A single tyrosine stands out on the STAS domain-containing protein from Polynucleobacter, the target of this design problem. Both contacting helices of a 66-residue minibinder reach toward its ring, and beside it lies a nonpolar patch edged with charged side chains. All structures here are computed models, and the binding outcomes drawn from them are predictions, not measurements.

Target sequence: MPYTLPSTLTQQNALAVEADGLRDLAKLERVDCAALSDFDSSALAVLIAWQKKLRQVQRELILVSPPPKLCVLAQVYGVAELLGTPAA

Starting binder: QISKHLLQMFYNAVELGVKPKKIGKAVEKLGISKEEFAEEAYDFMYEELGMSEKEIEKIIKEMKKN

Backbone model:
Amino acid sequence: MPYTLPSTLTQQNALAVEADGLRDLAKLERVDCAALSDFDSSALAVLIAWQKKLRQVQRELILVSPPPKLCVLAQVYGVAELLGTPAA
Amino acid sequence: QISKHLLQMFYNAVELGVKPKKIGKAVEKLGISKEEFAEEAYDFMYEELGMSEKEIEKIIKEMKKN
Repeated sequence: MPYTLPSTLTQQNALAVEADGLRDLAKLERVDCAALSDFDSSALAVLIAWQKKLRQVQRELILVSPPPKLCVLAQVYGVAELLGTPAA
Repeated sequence: QISKHLLQMFYNAVELGVKPKKIGKAVEKLGISKEEFAEEAYDFMYEELGMSEKEIEKIIKEMKKN
């Protein structure tokens, strides 16, 4: 059962989305990004925060359908490998 | 003008194994001076995170490498 990201993930809602995902870490092993279309670097911050919590319990963050813009953003910020986003 | 949000995000990345040198390259791509970022990152790690100067200097040295 995946965690579904909202269409908007920006500074305004990042803390709420971060907290919501932490209610059930098992869902974060499959984060469905298909709806995500409006975001800034706050999206990366949320995903990194989730990856940190998952690794504390020997699990791994897995992104499903990350939009190309998110993958580019992750590469620009130097965190693509950390988040497992495609390079191309 | 480096937000605490950005500083925290990059420190979390380093804690999770991202090399500080890679952070330095990313900072430059974002149009931020490595030197300005290093100064603000130092203060953040010292004041907010309570890290020792030795730990901080190690990270900063690696971040400044080309």

The tyrosine is target Y77, and it meets L6, M9 and F10 from the binder's first helix and A26 and L30 from its second. Binder M9 and L16 lie against the neighboring patch, while binder E15 and K22 form salt bridges with target K52 and E81, respectively. Each round mutates the working design, the best binder found up to that point.

## Round 1: position 9

When M to S at position 9 is modeled, the complex is strongly destabilized. Binder M9 reaches from the first helix to target L44, A45, I48 and Y77, but the serine variant has no reliable placement on the target. Serine is short and polar, so it probably leaves this nonpolar surface uncovered. M9 stays.

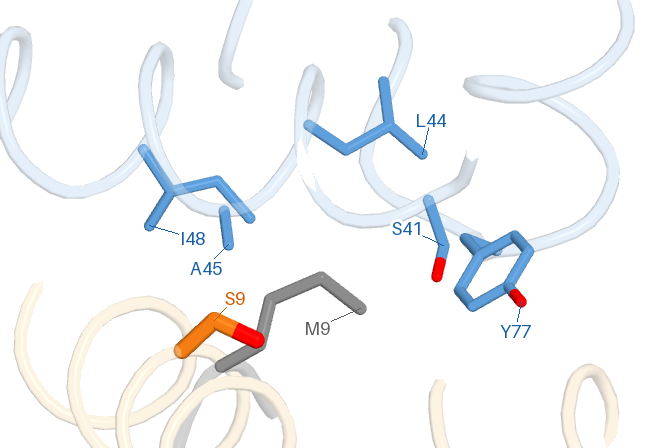
M to S at position 9 near target L44, A45, I48 and Y77, with the old side chain gray, the new one orange and target residues blue. Throughout, dashed lines are the polar contacts of just the one model drawn; the text follows the consensus of the predictions, so the two can differ.

## Round 2: positions 9 and 16

Relative to the working design, M to V at position 9 with L to E at position 16 is predicted to disfavor complex formation greatly. Binder L16, also in the first helix, normally rests against target Q51, K52 and L82, with a backbone hydrogen bond to R55. No dependable pose emerges for the variant. Valine's shorter reach and glutamate's charge could each be responsible, and both mutations are discarded.

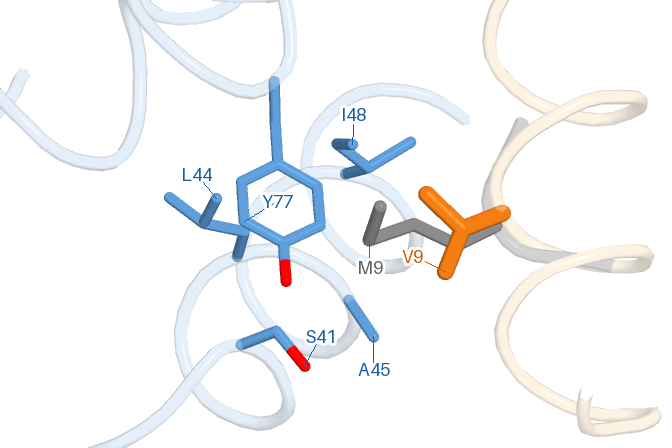
M to V at position 9, overlaid on the earlier pose beside target L44, A45, I48 and Y77.

## Round 3: position 16

Under L to R at position 16, predicted binding is far worse. Leucine's packing against target Q51, K52 and L82 gives way to an uncertain complex. Arginine would bring a positive charge close to target K52 and R55 while depriving L82 of a nonpolar partner, a plausible double penalty. L16 is retained.

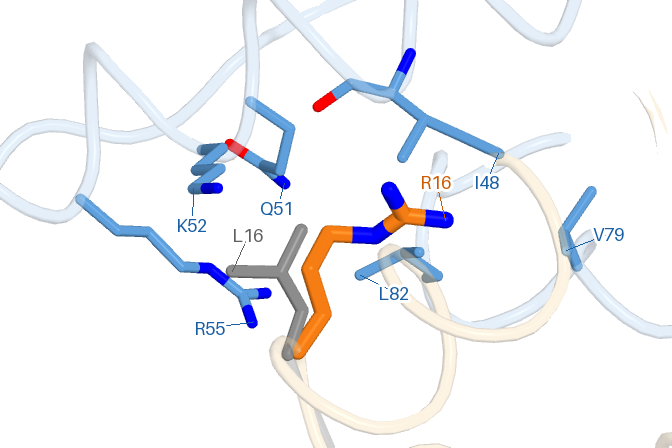
L to R at position 16, overlaid on the earlier pose among target Q51, K52, R55 and L82.

## Round 4: positions 26 and 30

When A to R at position 26 and L to M at position 30 are modeled together, the complex is greatly destabilized. In the working design, both second-helix residues touch target Y77, and binder L30 also meets target V76. The variant cannot be placed with confidence. A long, charged arginine seems the more disruptive change, but the pairing leaves this unresolved, and neither is kept.

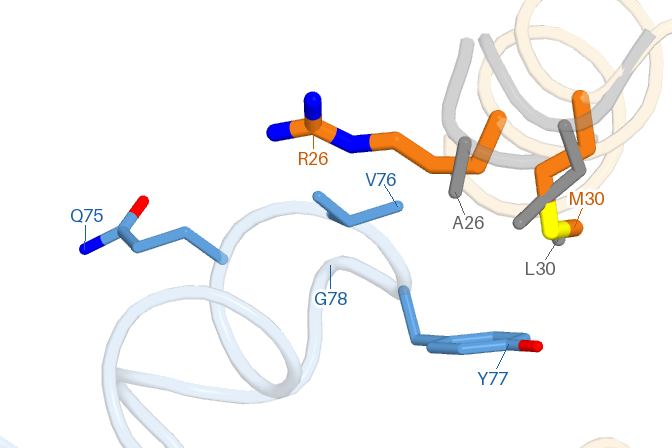
A to R at position 26 and L to M at position 30 beside target V76, Y77 and G78.

## Round 5: position 16

On its own, L to E at position 16 is predicted to disfavor complex formation strongly. No trustworthy arrangement replaces leucine's contacts with target Q51, K52 and L82. A negative charge might look attractive near target K52 and R55, yet both signs of charge fail here, which suggests that nonpolar packing matters more. This mutation could also account for round 2, leaving the effect of binder V9 unknown.

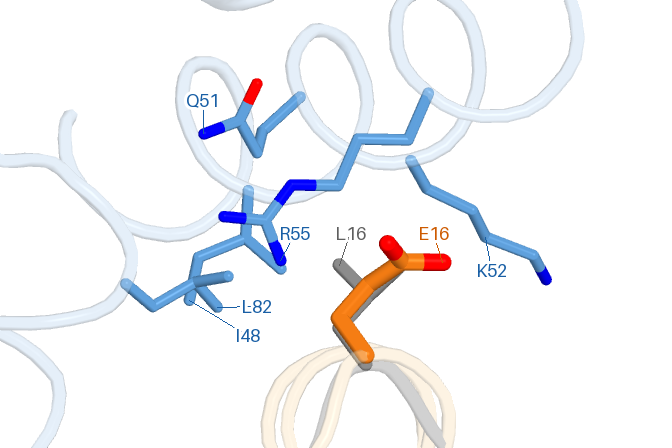
L to E at position 16 among target I48, Q51, K52, R55 and L82.

## Round 6: positions 5 and 16

Under H to N at position 5 and L to Q at position 16, computed binding is much worse. Binder H5, early in the first helix, ordinarily lies against target S42 and A45, and the variant has no well-defined pose. Glutamine may show that even uncharged polarity is unwelcome beside target L82, although the loss of histidine could contribute. The working design is unchanged.

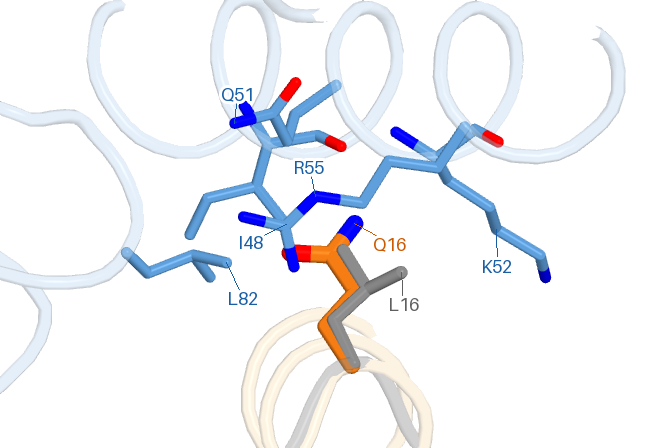
L to Q at position 16, overlaid on the earlier pose near target Q51, K52 and L82.

## Round 7: positions 26 and 29

Modeling A to R at position 26 with K to Q at position 29 sharply destabilizes the complex. Binder A26 touches target Y77, whereas K29, on the same binder helix, makes no lasting contact. The variant's placement is again uncertain, and it is dropped. Arginine is shared with round 4, making its bulk or charge the likely cause, though it is not tested alone.

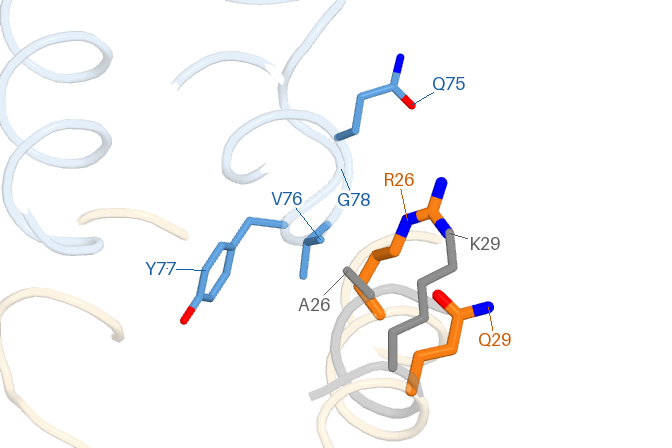
A to R at position 26 and K to Q at position 29, with target V76, Y77 and G78.

## Round 8: position 16

Relative to the working design, L to K at position 16 is expected to disfavor complex formation heavily. The contacts with target Q51, K52 and L82 cannot be followed, because no credible pose results. Lysine has a hydrocarbon stem, but with its charged tip it apparently cannot replace a compact, wholly nonpolar side chain. Leucine remains.

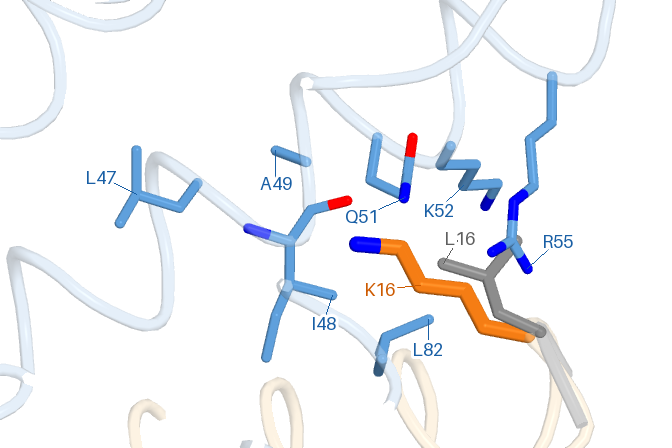
L to K at position 16, overlaid on the earlier pose near target I48, K52, R55 and L82.

## Round 9: position 23

Under I to V at position 23, predicted binding is essentially unaffected. This second-helix position has no persistent contact with the target before or after, so trimming one carbon presumably costs little. With no clear gain, the working design keeps I23.

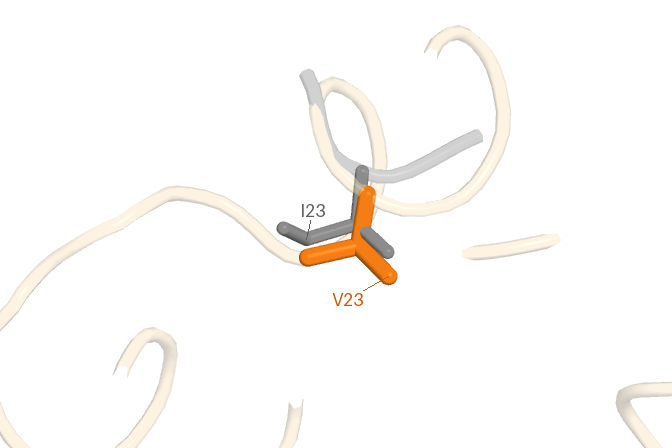
I to V at position 23, with no target residue close enough to be drawn.

## Round 10: position 13

When A to F at position 13 is modeled, the complex is severely destabilized. Binder A13, in the first helix, only grazes target I48, V79 and L82, which might suggest room for a larger nonpolar group. The phenylalanine variant, however, finds no reliable pose. The space is probably too tight for a ring, and alanine stays.

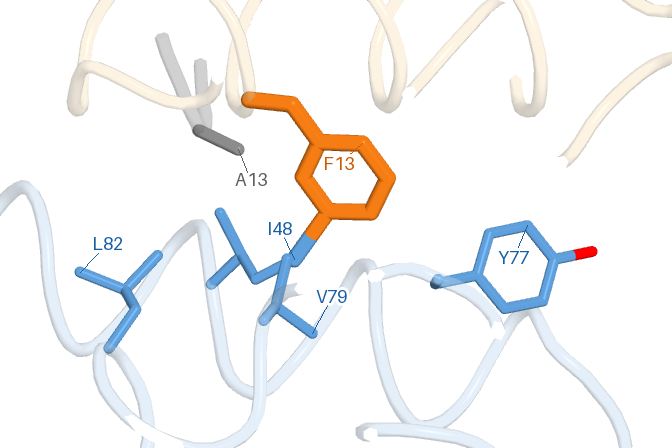
A to F at position 13 beside target I48, Y77, V79 and L82.

## Round 11: position 18

Compared with the working design, V to M at position 18 is predicted to favor complex formation strongly. This binder loop residue trades contact with target L82 for contact with target G78. Elsewhere, binder N12 gains packing and a hydrogen bond with target K52, and binder L16 reaches target I48. The longer, flexible methionine may let the first helix settle more closely. M18 is carried forward.

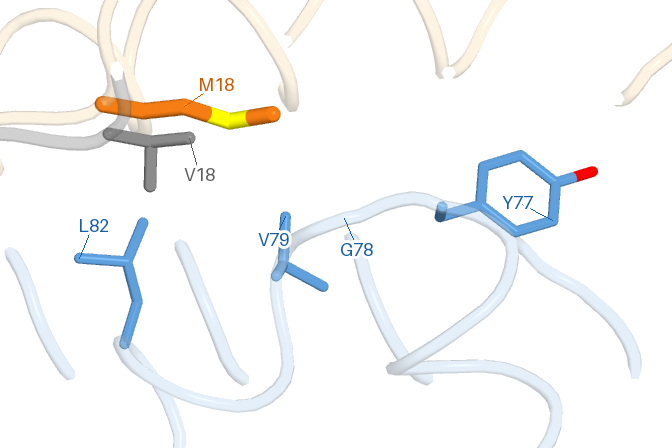
V to M at position 18 near target Y77, G78, V79 and L82.

## Round 12: position 26

Under A to I at position 26, predicted binding is better. Isoleucine lies against target Y77, as alanine does, while binder L30 loses its contact with target V76. A larger aliphatic group probably covers the tyrosine ring more fully, enough to outweigh that loss. I26 joins the working design.

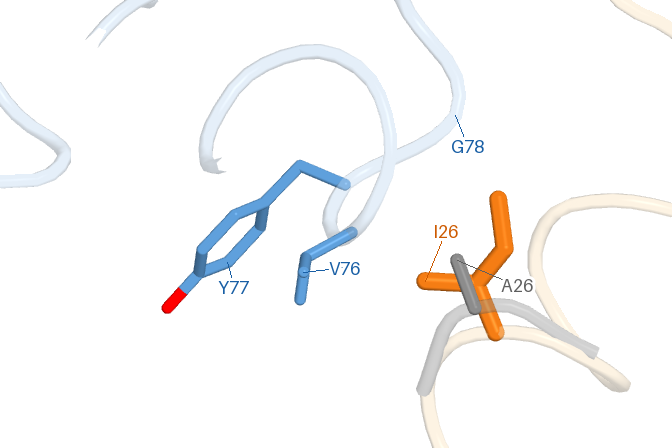
A to I at position 26 beside target V76, Y77 and G78.

## Round 13: position 26

When I to F at position 26 is modeled, the complex is greatly destabilized. Phenylalanine keeps the contact with target Y77 and adds target G78, so the contacts alone do not explain the result. One possibility is that its rigid ring, like arginine, is too large to sit comfortably here. I26 is retained.

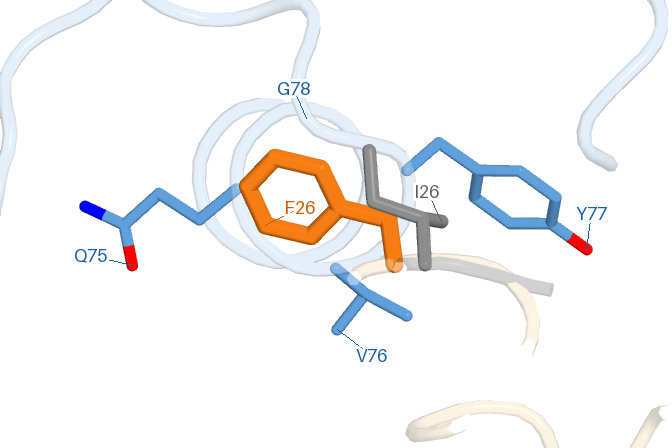
I to F at position 26 beside target Q75, V76, Y77 and G78.

## Round 14: positions 10 and 23

Relative to the working design, F to Y at position 10 with I to V at position 23 is predicted to favor complex formation. Binder F10 by now only brushes target Y77, whereas Y10 forms a hydrogen bond to that residue's backbone. Binder V23 makes no lasting target contact.

Binder M9, E15 and L30 gain packing against target V79, K52 and V76, respectively, while binder M18 and K22 lose their hold on target G78. Because the valine alone is neutral in round 9, albeit in an earlier design, the new hydroxyl is the likelier source of the gain. Both mutations are carried forward.

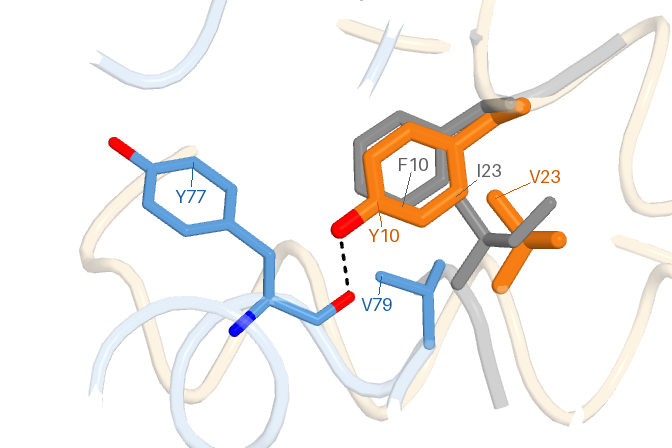
F to Y at position 10 and I to V at position 23, with target Y77 and V79.

## Round 15: position 3

Under S to N at position 3, computed binding is about the same. Either side chain, in a loop near the binder's N terminus, just skims target Q11, and the mutation costs binder H5 its contact with that residue. This edge of the interface seems to contribute little. S3 stays.

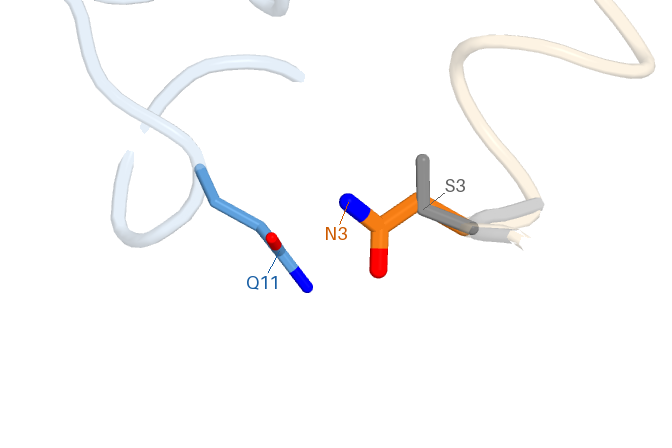
S to N at position 3 near target Q11.

## Round 16: position 5

When H to F at position 5 is modeled, the complex is largely unaffected. Histidine touches target Q11, S41, S42 and A45 and hydrogen bonds to S41. Phenylalanine gives up target S41 but picks up target A14 and L15. Added nonpolar contact may roughly repay the lost hydrogen bond, and the working design keeps H5.

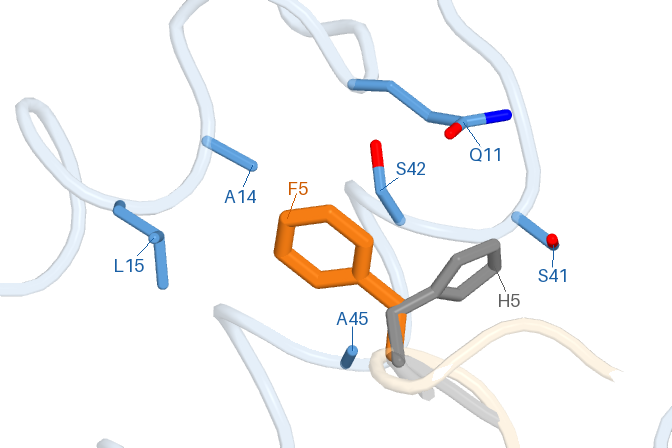
H to F at position 5 among target Q11, A14, L15, S41, S42 and A45.

## Round 17: positions 12 and 18

Against the working design, N to I at position 12 with M to V at position 18 is predicted to disfavor complex formation. In the first helix, binder I12 touches target I48, A49 and K52 but lacks asparagine's hydrogen bond to K52. Binder M18 lightly touches target G78, V79 and L82, while valine grazes only L82.

Binder M9, E15 and L16 also lose packing against target V79, K52 and I48, respectively. Either the missing hydrogen bond or the reversal of round 11 could loosen the helix, and neither mutation is kept.

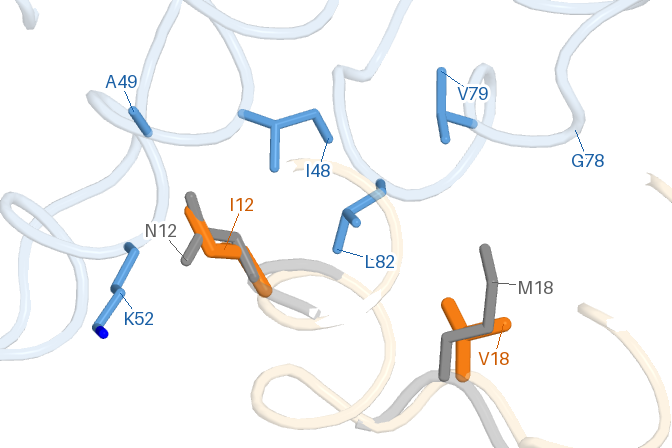
N to I at position 12 and M to V at position 18, with target I48, A49, K52, G78, V79 and L82.

## What the target asks of a binder

The best design overall comes from round 14 and is predicted to bind far better than the start. It carries F to Y at position 10, V to M at position 18, I to V at position 23 and A to I at position 26.

Final binder: QISKHLLQMYYNAVELGMKPKKVGKIVEKLGISKEEFAEEAYDFMYEELGMSEKEIEKIIKEMKKN

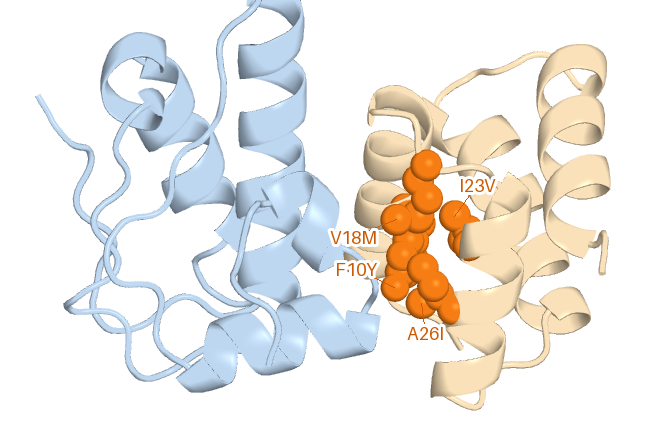
The final complex, with the target pale blue, the binder pale orange and the side chains that differ from the start as orange spheres.

The predictions favor a binder that surrounds target Y77 with nonpolar side chains, here L6, M9, I26 and L30, and continues across the patch around target I48 and L82 with M9 and L16. Binder position 9 does best with methionine's nonpolar reach, position 16 with leucine, and position 26 with a medium-sized aliphatic group. Alanine suits position 13, and methionine is preferred to valine at position 18, perhaps for its effect on neighboring contacts.

Around this core, the favored polar groups have definite partners: binder Y10 reaches the backbone of target Y77, and binder N12 and E15 engage target K52. Binder positions 3, 5 and 23 tolerate the substitutions tried. The models argue against serine at position 9, charge and probably polarity in general at position 16, and a bulky ring at position 13 or 26, with arginine at position 26 also suspect.